Minibinder variants against ribosome maturation factor RimM

The starting design is a helical minibinder of 72 residues that lays helices 1 and 3 across strands and loops of RimM from Bacillota.

Target: MKEYIKVGKIVNTHGVKGCLKCIPLTDDMERFDELEYVYTEKDNKKRKIKNVWYRKGLVYLELEDINDMDAAESLRNTFISIYEDQLRELPEGSYYLFDLEGMEVYSDLGEYIGKISEIYQTGANDVYEVVDKNKSYLIPAVKEVVKEVSVKEKKMVIHVIEGLLE

Starting binder: SRERLRRMLRRLARVNRMRKRQGFSPEVVAAARELLAEERAIQAAGDGDSPIEKFLREYVIGFLEDLLRRAQ

The two are predicted to dock like this:
Amino acid sequence: MKEYIKVGKIVNTHGVKGCLKCIPLTDDMERFDELEYVYTEKDNKKRKIKNVWYRKGLVYLELEDINDMDAAESLRNTFISIYEDQLRELPEGSYYLFDLEGMEVYSDLGEYIGKISEIYQTGANDVYEVVDKNKSYLIPAVKEVVKEVSVKEKKMVIHVIEGLLE
Amino acid sequence: SRERLRRMLRRLARVNRMRKRQGFSPEVVAAARELLAEERAIQAAGDGDSPIEKFLREYVIGFLEDLLRRAQ
């Protein structure tokens, strides 16, 4: 089942070559670097991302077939979206924040550990902060620890090595 | 605990975001060097680190050393 997800809102144009200035609608705006294409909701057209950069909390996008100021202006105040299956193009072991937020974490022995409350994206392996009541744990997203991730079930299974849950 | 670890991880995440945006700019290199020096000092002191803290610190140090090597 495909889900259509809004990831940005076009609020202005930038320059004369069709660049779009967007408010990101995702917690990790740098995820645009990992997308190959997006959809402009006004016309439901698939647009390859030609270039992306970030400034002062905004995302600047140059999109296929949006090549001048008039084309860009026609999209002002409309949304940019993606389909869920585009998100599966991430590197192995990487996941989007909205898939991980609130994900329930269990040990491989079936013990409930907590829910993911924060993700630290360090550039190599992520670290998940998992919270249960007043306790929190830092879970490195490494193969020795994270055994299964089910985005559909919002569930992660980890192997608890000594010291992990101190 | 983990306020020291959270700070380390937040700072590393910030360095990574800066690097993606700026490449190996002097600002990125300076931030990476500063974090590396601090984490090496904590590692050398050796006090109070749990097994997970040691694992994460060693990982961060190794990552920063590799990043700075590539920036040359």
């Amino acid at each position: 089942m495909k889900e259509y997800i809004k990831v940005g809102k076009i609020v202005n144009t930038h320059g004369v070559k069709g660049c779009l200035k967007c408010i990101p609608l995702t917690d990790d705006m740098e995820r645009f670097d990992e997308l190959e294409y997006v959809y402009t909701e006004k016309d439901n057209k698939k647009r390859k991302i030609k270039n992306v950069w970030y400034r002062k909390g905004l995302v600047y996008l140059e999109l296929e077939d949006i090549n001048d100021m008039d084309a860009a202006e026609s999209l002002r105040n409309t949304f940019i979206s993606i389909y869920e299956d585009q998100l599966r193009e991430l590197p192995e072991g990487s996941y989007y924040l909205f898939d991980l937020e609130g994900m329930e974490v269990y040990s491989d022995l079936g013990e409930y550990i907590g829910k993911i409350s924060e993700i630290y994206q360090t550039g190599a392996n992520d670290v998940y902060e998992v919270v249960d009541k007043n306790k929190s744990y830092l879970i490195p997203a490494v193969k020795e620890v994270v055994k299964e991730v089910s985005v559909k079930e919002k569930k992660m299974v980890i192997h608890v090595i000594e010291g992990l849950l101190e | 605990s983990r306020e020291r670890l959270r700070r380390m991880l937040r700072r590393l995440a910030r360095v990574n975001r800066m690097r993606k945006r700026q490449g190996f700019s002097p600002e990125v290199v300076a931030a990476a060097r500063e974090l590396l020096a601090e984490e090496r000092a904590i590692q050398a002191a050796g006090d109070g680190d749990s097994p997970i803290e040691k694992f994460l610190r060693e990982y961060v140090i190794g990552f920063l050393e590799d990043l700075l090597r590539r920036a040359q």

On binder helix 1, R2 and L5 rest against target L138, and R2 hydrogen-bonds to the backbone of target E166. Binder R6 forms a salt bridge with target E129 and a hydrogen bond with target S136. Binder L9 sits among target Y120, V127 and L138, with binder R10 also against Y120. Binder L12 meets the target loop at T122, and binder N16 meets it at T122 and G123.

On helix 3, binder P51, I52 and F55 together cover target P140, G163 and L164. Binder Y59 touches target A124 and hydrogen-bonds to the backbone of target N125, while binder F63 lies over target G123 and A124.

All structures and outcomes here are computed rather than measured, with each variant judged at its predicted interface. Each trial mutates the parent, meaning the best design so far.

Trial 1. L12→S ranks far better and becomes the parent. Leucine only leans on target T122, whereas serine keeps that contact and hydrogen-bonds to its backbone. A small polar side chain probably fits this loop more closely. Elsewhere, binder L9 gains contact with target T122 and binder L56 with target V127, while binder Y59 loses its hydrogen bond to target N125.

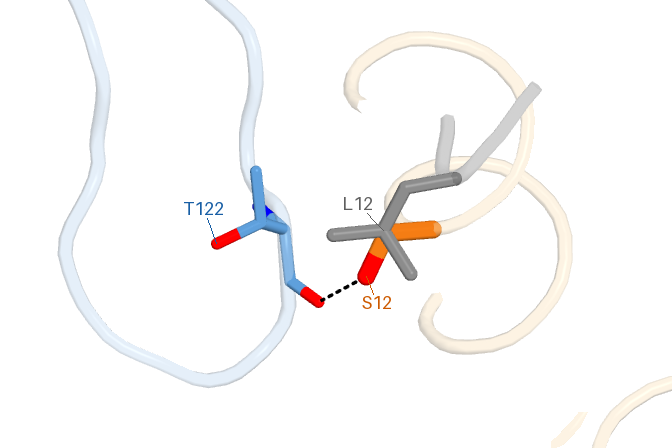
L12→S beside target T122, with the old side chain gray, the new one orange and the target's residues blue. Only one of the repeated predictions is pictured each time, with dashes for its possible hydrogen bonds; only those that persist from model to model count as bonds in the text.

Trial 2. S12→T reduces predicted binding, so serine stays. Threonine still touches target T122 but lacks the backbone hydrogen bond, and binder F63 loses contact with target A124. The added methyl group may keep the hydroxyl from lining up.

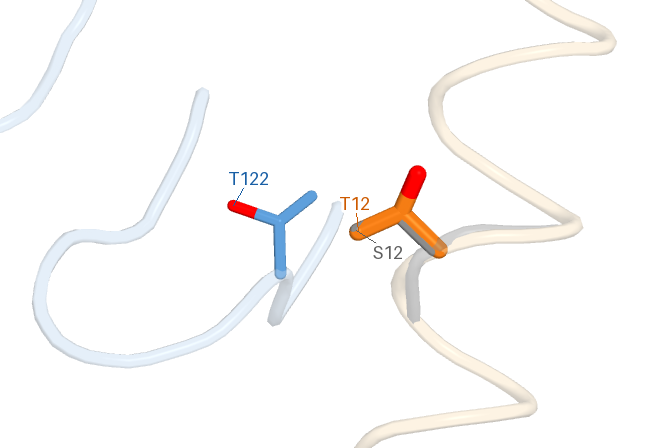
S12→T beside target T122, with the old binder laid onto the new pose.

Trial 3. With A13→S, predicted binding is essentially unchanged, and the parent stands. Alanine grazes target Q121 and T122, while serine hydrogen-bonds to the Q121 backbone. That bond may only repay the cost of taking the hydroxyl out of water.

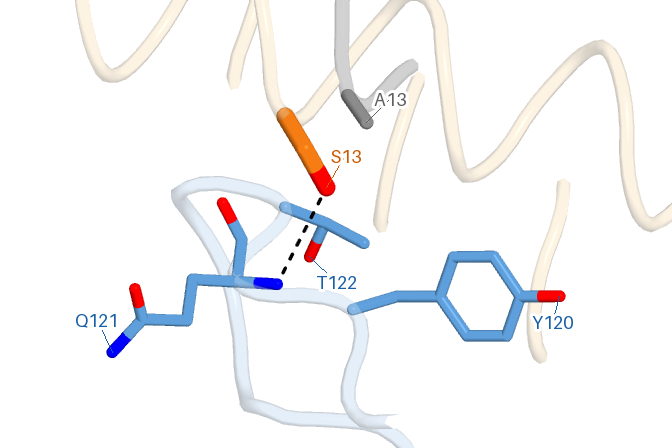
A13→S with target Y120, Q121 and T122.

Trial 4. S12→N ranks far worse and is dropped. The variant cannot be placed reliably on the target, so its contacts are unknown. Asparagine can form hydrogen bonds, but is probably too long to replace serine against target T122.

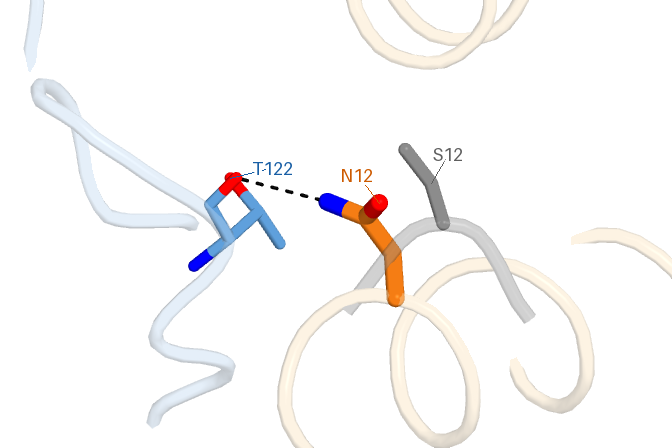
S12→N next to target T122.

Trial 5. F63→W ranks about level with the parent and is not kept. Phenylalanine covers target T122, G123 and A124, and tryptophan retains G123 and A124. Either flat ring appears to suit this stretch, where small target residues leave the backbone accessible.

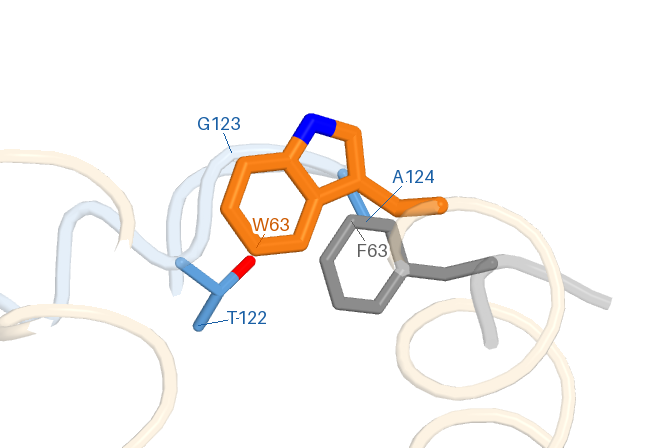
F63→W with target T122, G123 and A124.

Trial 6. I52→F leaves predicted affinity about the same, so isoleucine remains. In the parent it touches target P140, and phenylalanine also reaches target L138, G163 and L164. Binder L56 loses contact with target V127, however, which may offset the wider coverage.

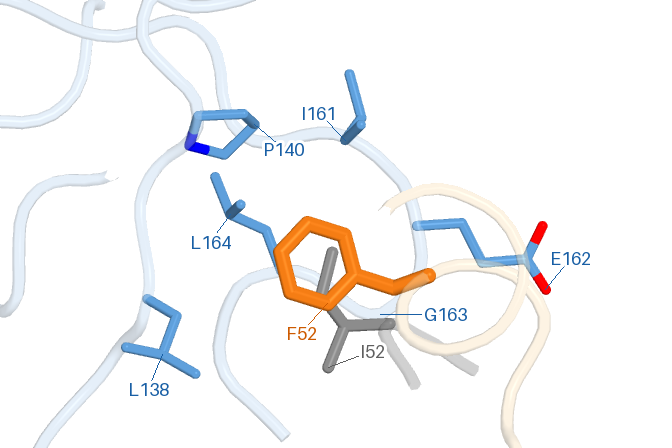
I52→F with target residues including L138, P140, G163 and L164.

Trial 7. For S12→Y, predicted affinity is far lower, and the parent is retained. No dependable bound arrangement emerges. A bulky ring probably cannot fit where serine bonds to the backbone of target T122, consistent with the other larger residues tried here.

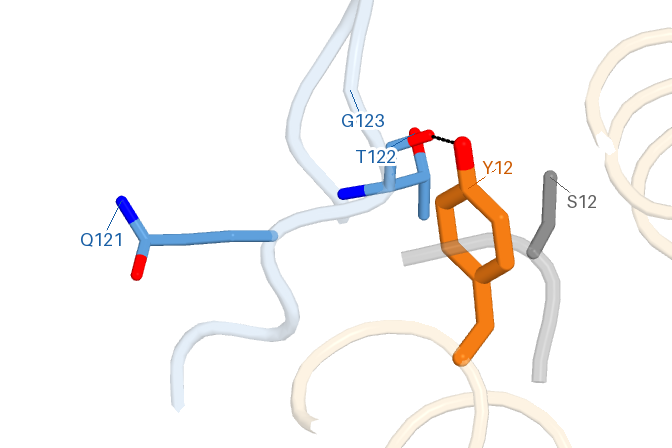
S12→Y with target Q121, T122 and G123.

Trial 8. Y59→A improves predicted binding and is carried forward. The parent's tyrosine rests against target N125, no longer hydrogen-bonded to it, while alanine only brushes target A124 and N125. The contacts do not explain the gain, though removing the ring might ease crowding at the loop.

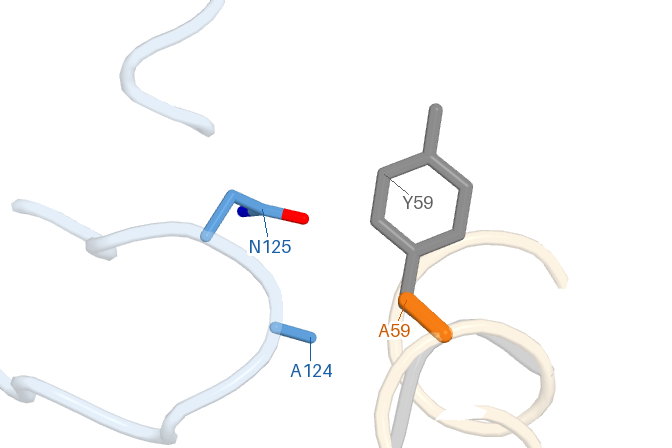
Y59→A near target A124 and N125, with the old binder laid onto the new pose.

Trial 9. A13→I + R14→P ranks far worse, and neither mutation is kept. In the parent, binder A13 skims target Q121 and T122, and binder R14 has no lasting contact. The variant's placement is uncertain. Proline may disrupt helix 1 and isoleucine may crowd the loop, but this trial cannot separate their effects.

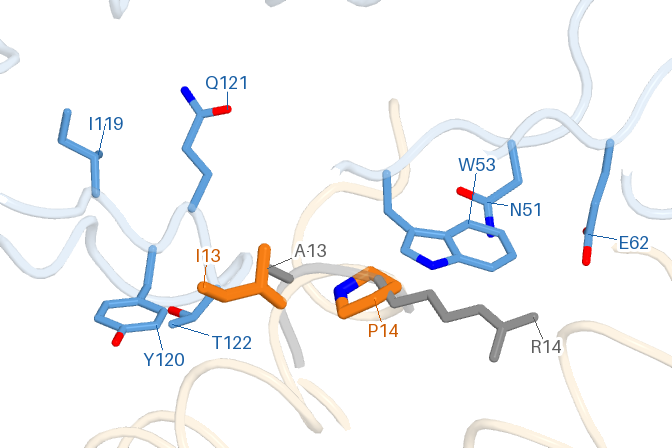
A13→I + R14→P laid onto the earlier design's pose, with target residues including W53, Q121 and T122.

Trial 10. After L9→F + L56→F, predicted binding is about unchanged, and both leucines stay. Binder F9 meets the same target residues as leucine: Y120, T122, V127 and L138. Binder F56 turns glancing contacts with target V127, L138 and P140 into firmer ones. The binder also shifts, suggesting that this largely hydrophobic patch accommodates the rings without net benefit.

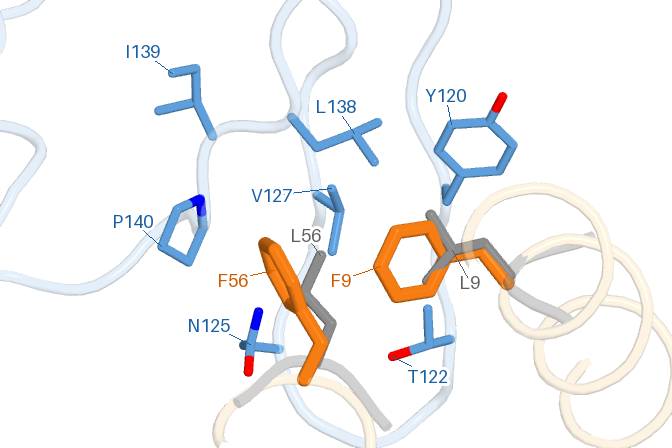
L9→F + L56→F with target residues including Y120, V127, L138 and P140.

Trial 11. P51→E ranks much like the parent and is set aside. Neither residue holds a persistent target contact in this comparison, so the new charge probably has little to act on.

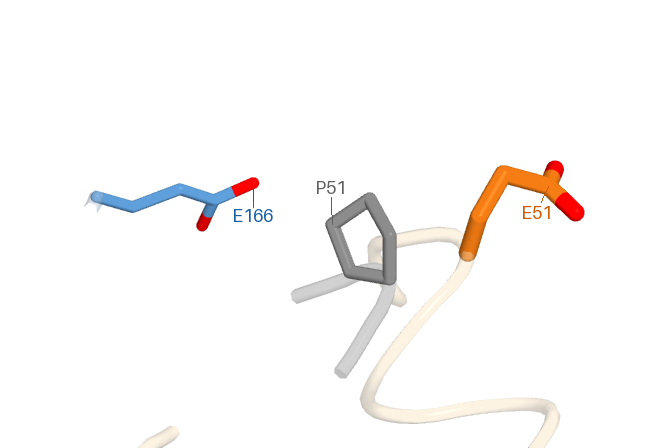
P51→E with target E166.

Trial 12. R14→Y makes no appreciable difference to predicted affinity and is not adopted. Neither side chain engages the target consistently, which suggests that this position lies outside the interface.

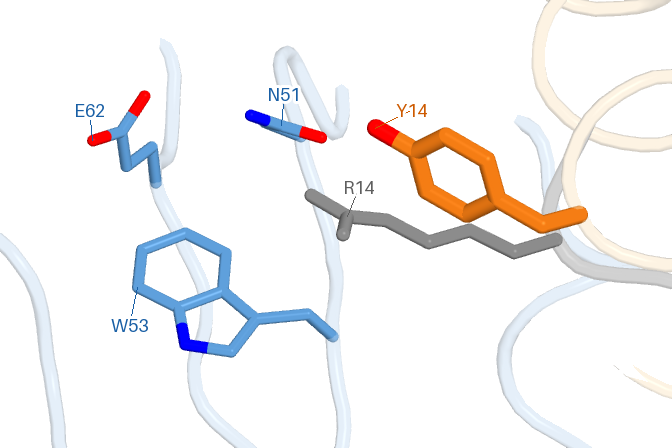
R14→Y with target N51, W53 and E62.

Trial 13. F63→T greatly reduces predicted binding, so phenylalanine stays. The ring that covers target T122, G123 and A124 is gone, and the variant has no trustworthy placement. Since tryptophan is tolerated, the likely need is a broad surface that threonine cannot supply.

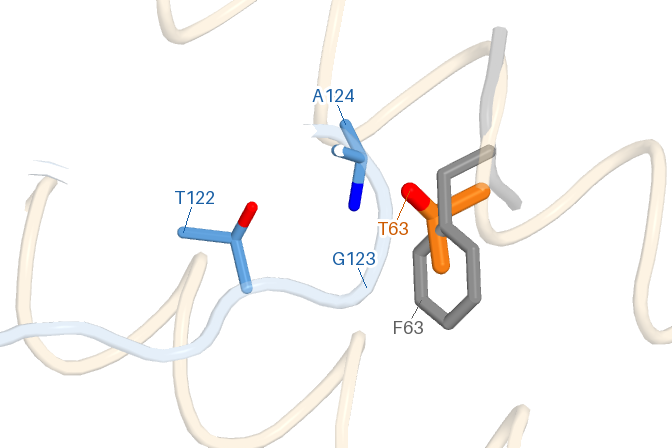
F63→T laid onto the earlier design's pose, with target T122, G123 and A124.

Trial 14. L5→T + R14→S ranks better, and both mutations enter the parent. Binder T5 touches target L138 as leucine does, and binder position 14 still has no stable partner on the target. These contacts leave the gain unexplained, and neither mutation can be credited alone.

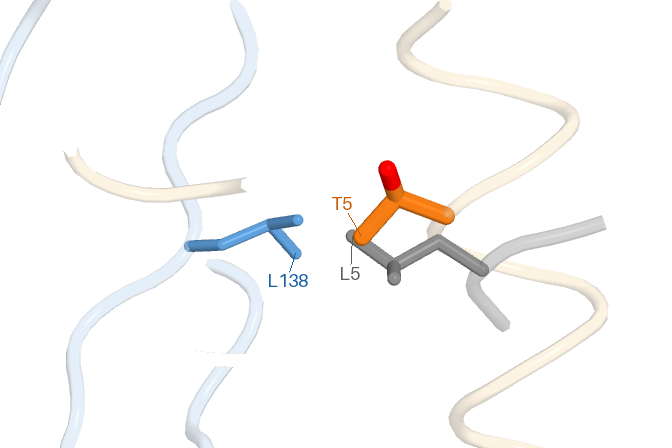
L5→T beside target L138.

Trial 15. R2→V + R6→K leaves the ranking about where it is, and the parent stands. Valine gives up arginine's contact with target L138 and its hydrogen bonds to the backbone of target S136 and E166. Binder K6 loses the hydrogen bond from R6 to target S136, but keeps the salt bridge with target E129 and reaches L138. The retained charge may matter more than the lost bonds.

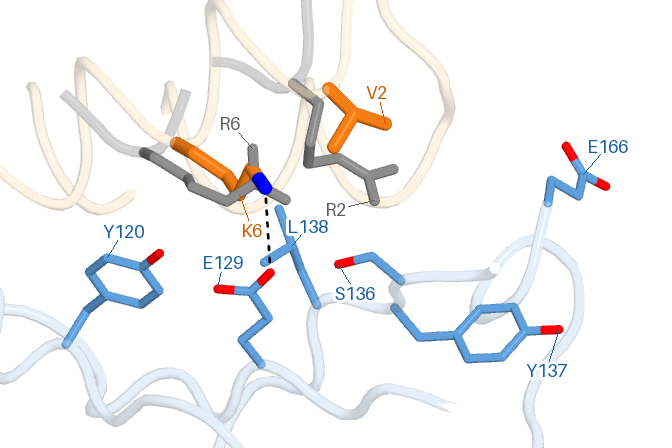
R2→V + R6→K with target residues including E129, S136, L138 and E166.

Trial 16. With R2→L, predicted binding is effectively unchanged, and arginine stays. Leucine keeps the contact with target L138 but cannot hydrogen-bond to the backbone of target S136 and E166. Those bonds seem to add little, perhaps because water competes for them near the helix end.

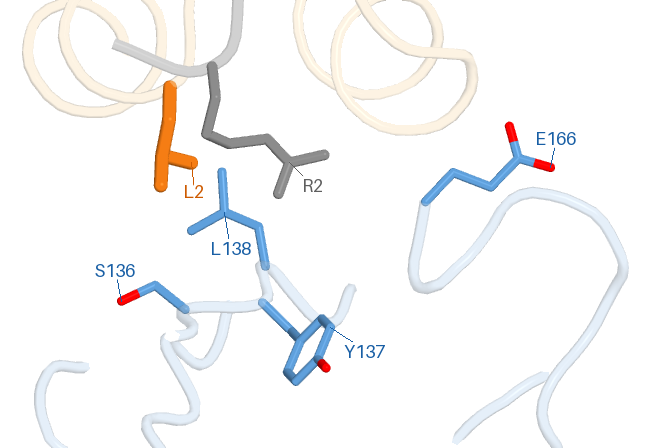
R2→L with target S136, Y137, L138 and E166.

The best design overall comes from trial 14 and carries L5→T + L12→S + R14→S + Y59→A. It ranks far better than the start, and its interface is predicted with confidence.

Final binder: SRERTRRMLRRSASVNRMRKRQGFSPEVVAAARELLAEERAIQAAGDGDSPIEKFLREAVIGFLEDLLRRAQ

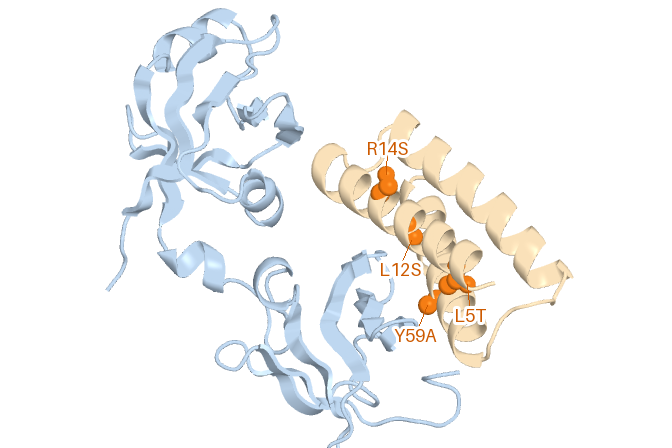
The whole final complex, with the target pale blue, the binder pale orange and side chains that differ from the start as orange spheres.

The predictions favor a close fit to the target loop from T122 to N125: serine at binder position 12 to bond with the backbone, a large aromatic at 63, and alanine over tyrosine at 59. Binder N16 also meets this loop and bonds to the backbone of target Q121, though it is never varied.

Beside the loop, hydrophobic binder residues 9, 52, 55 and 56 cover target Y120, V127, L138 and P140, and the enlargements tried bring no predicted gain. Arginine or lysine at binder position 6 pairs with target E129. Binder T5 and S14 are favored as a pair, while binder positions 2 and 51 tolerate the replacements tried. The predictions argue against side chains larger than serine at binder position 12, a small polar residue such as threonine at 63, and isoleucine at 13 combined with proline at 14.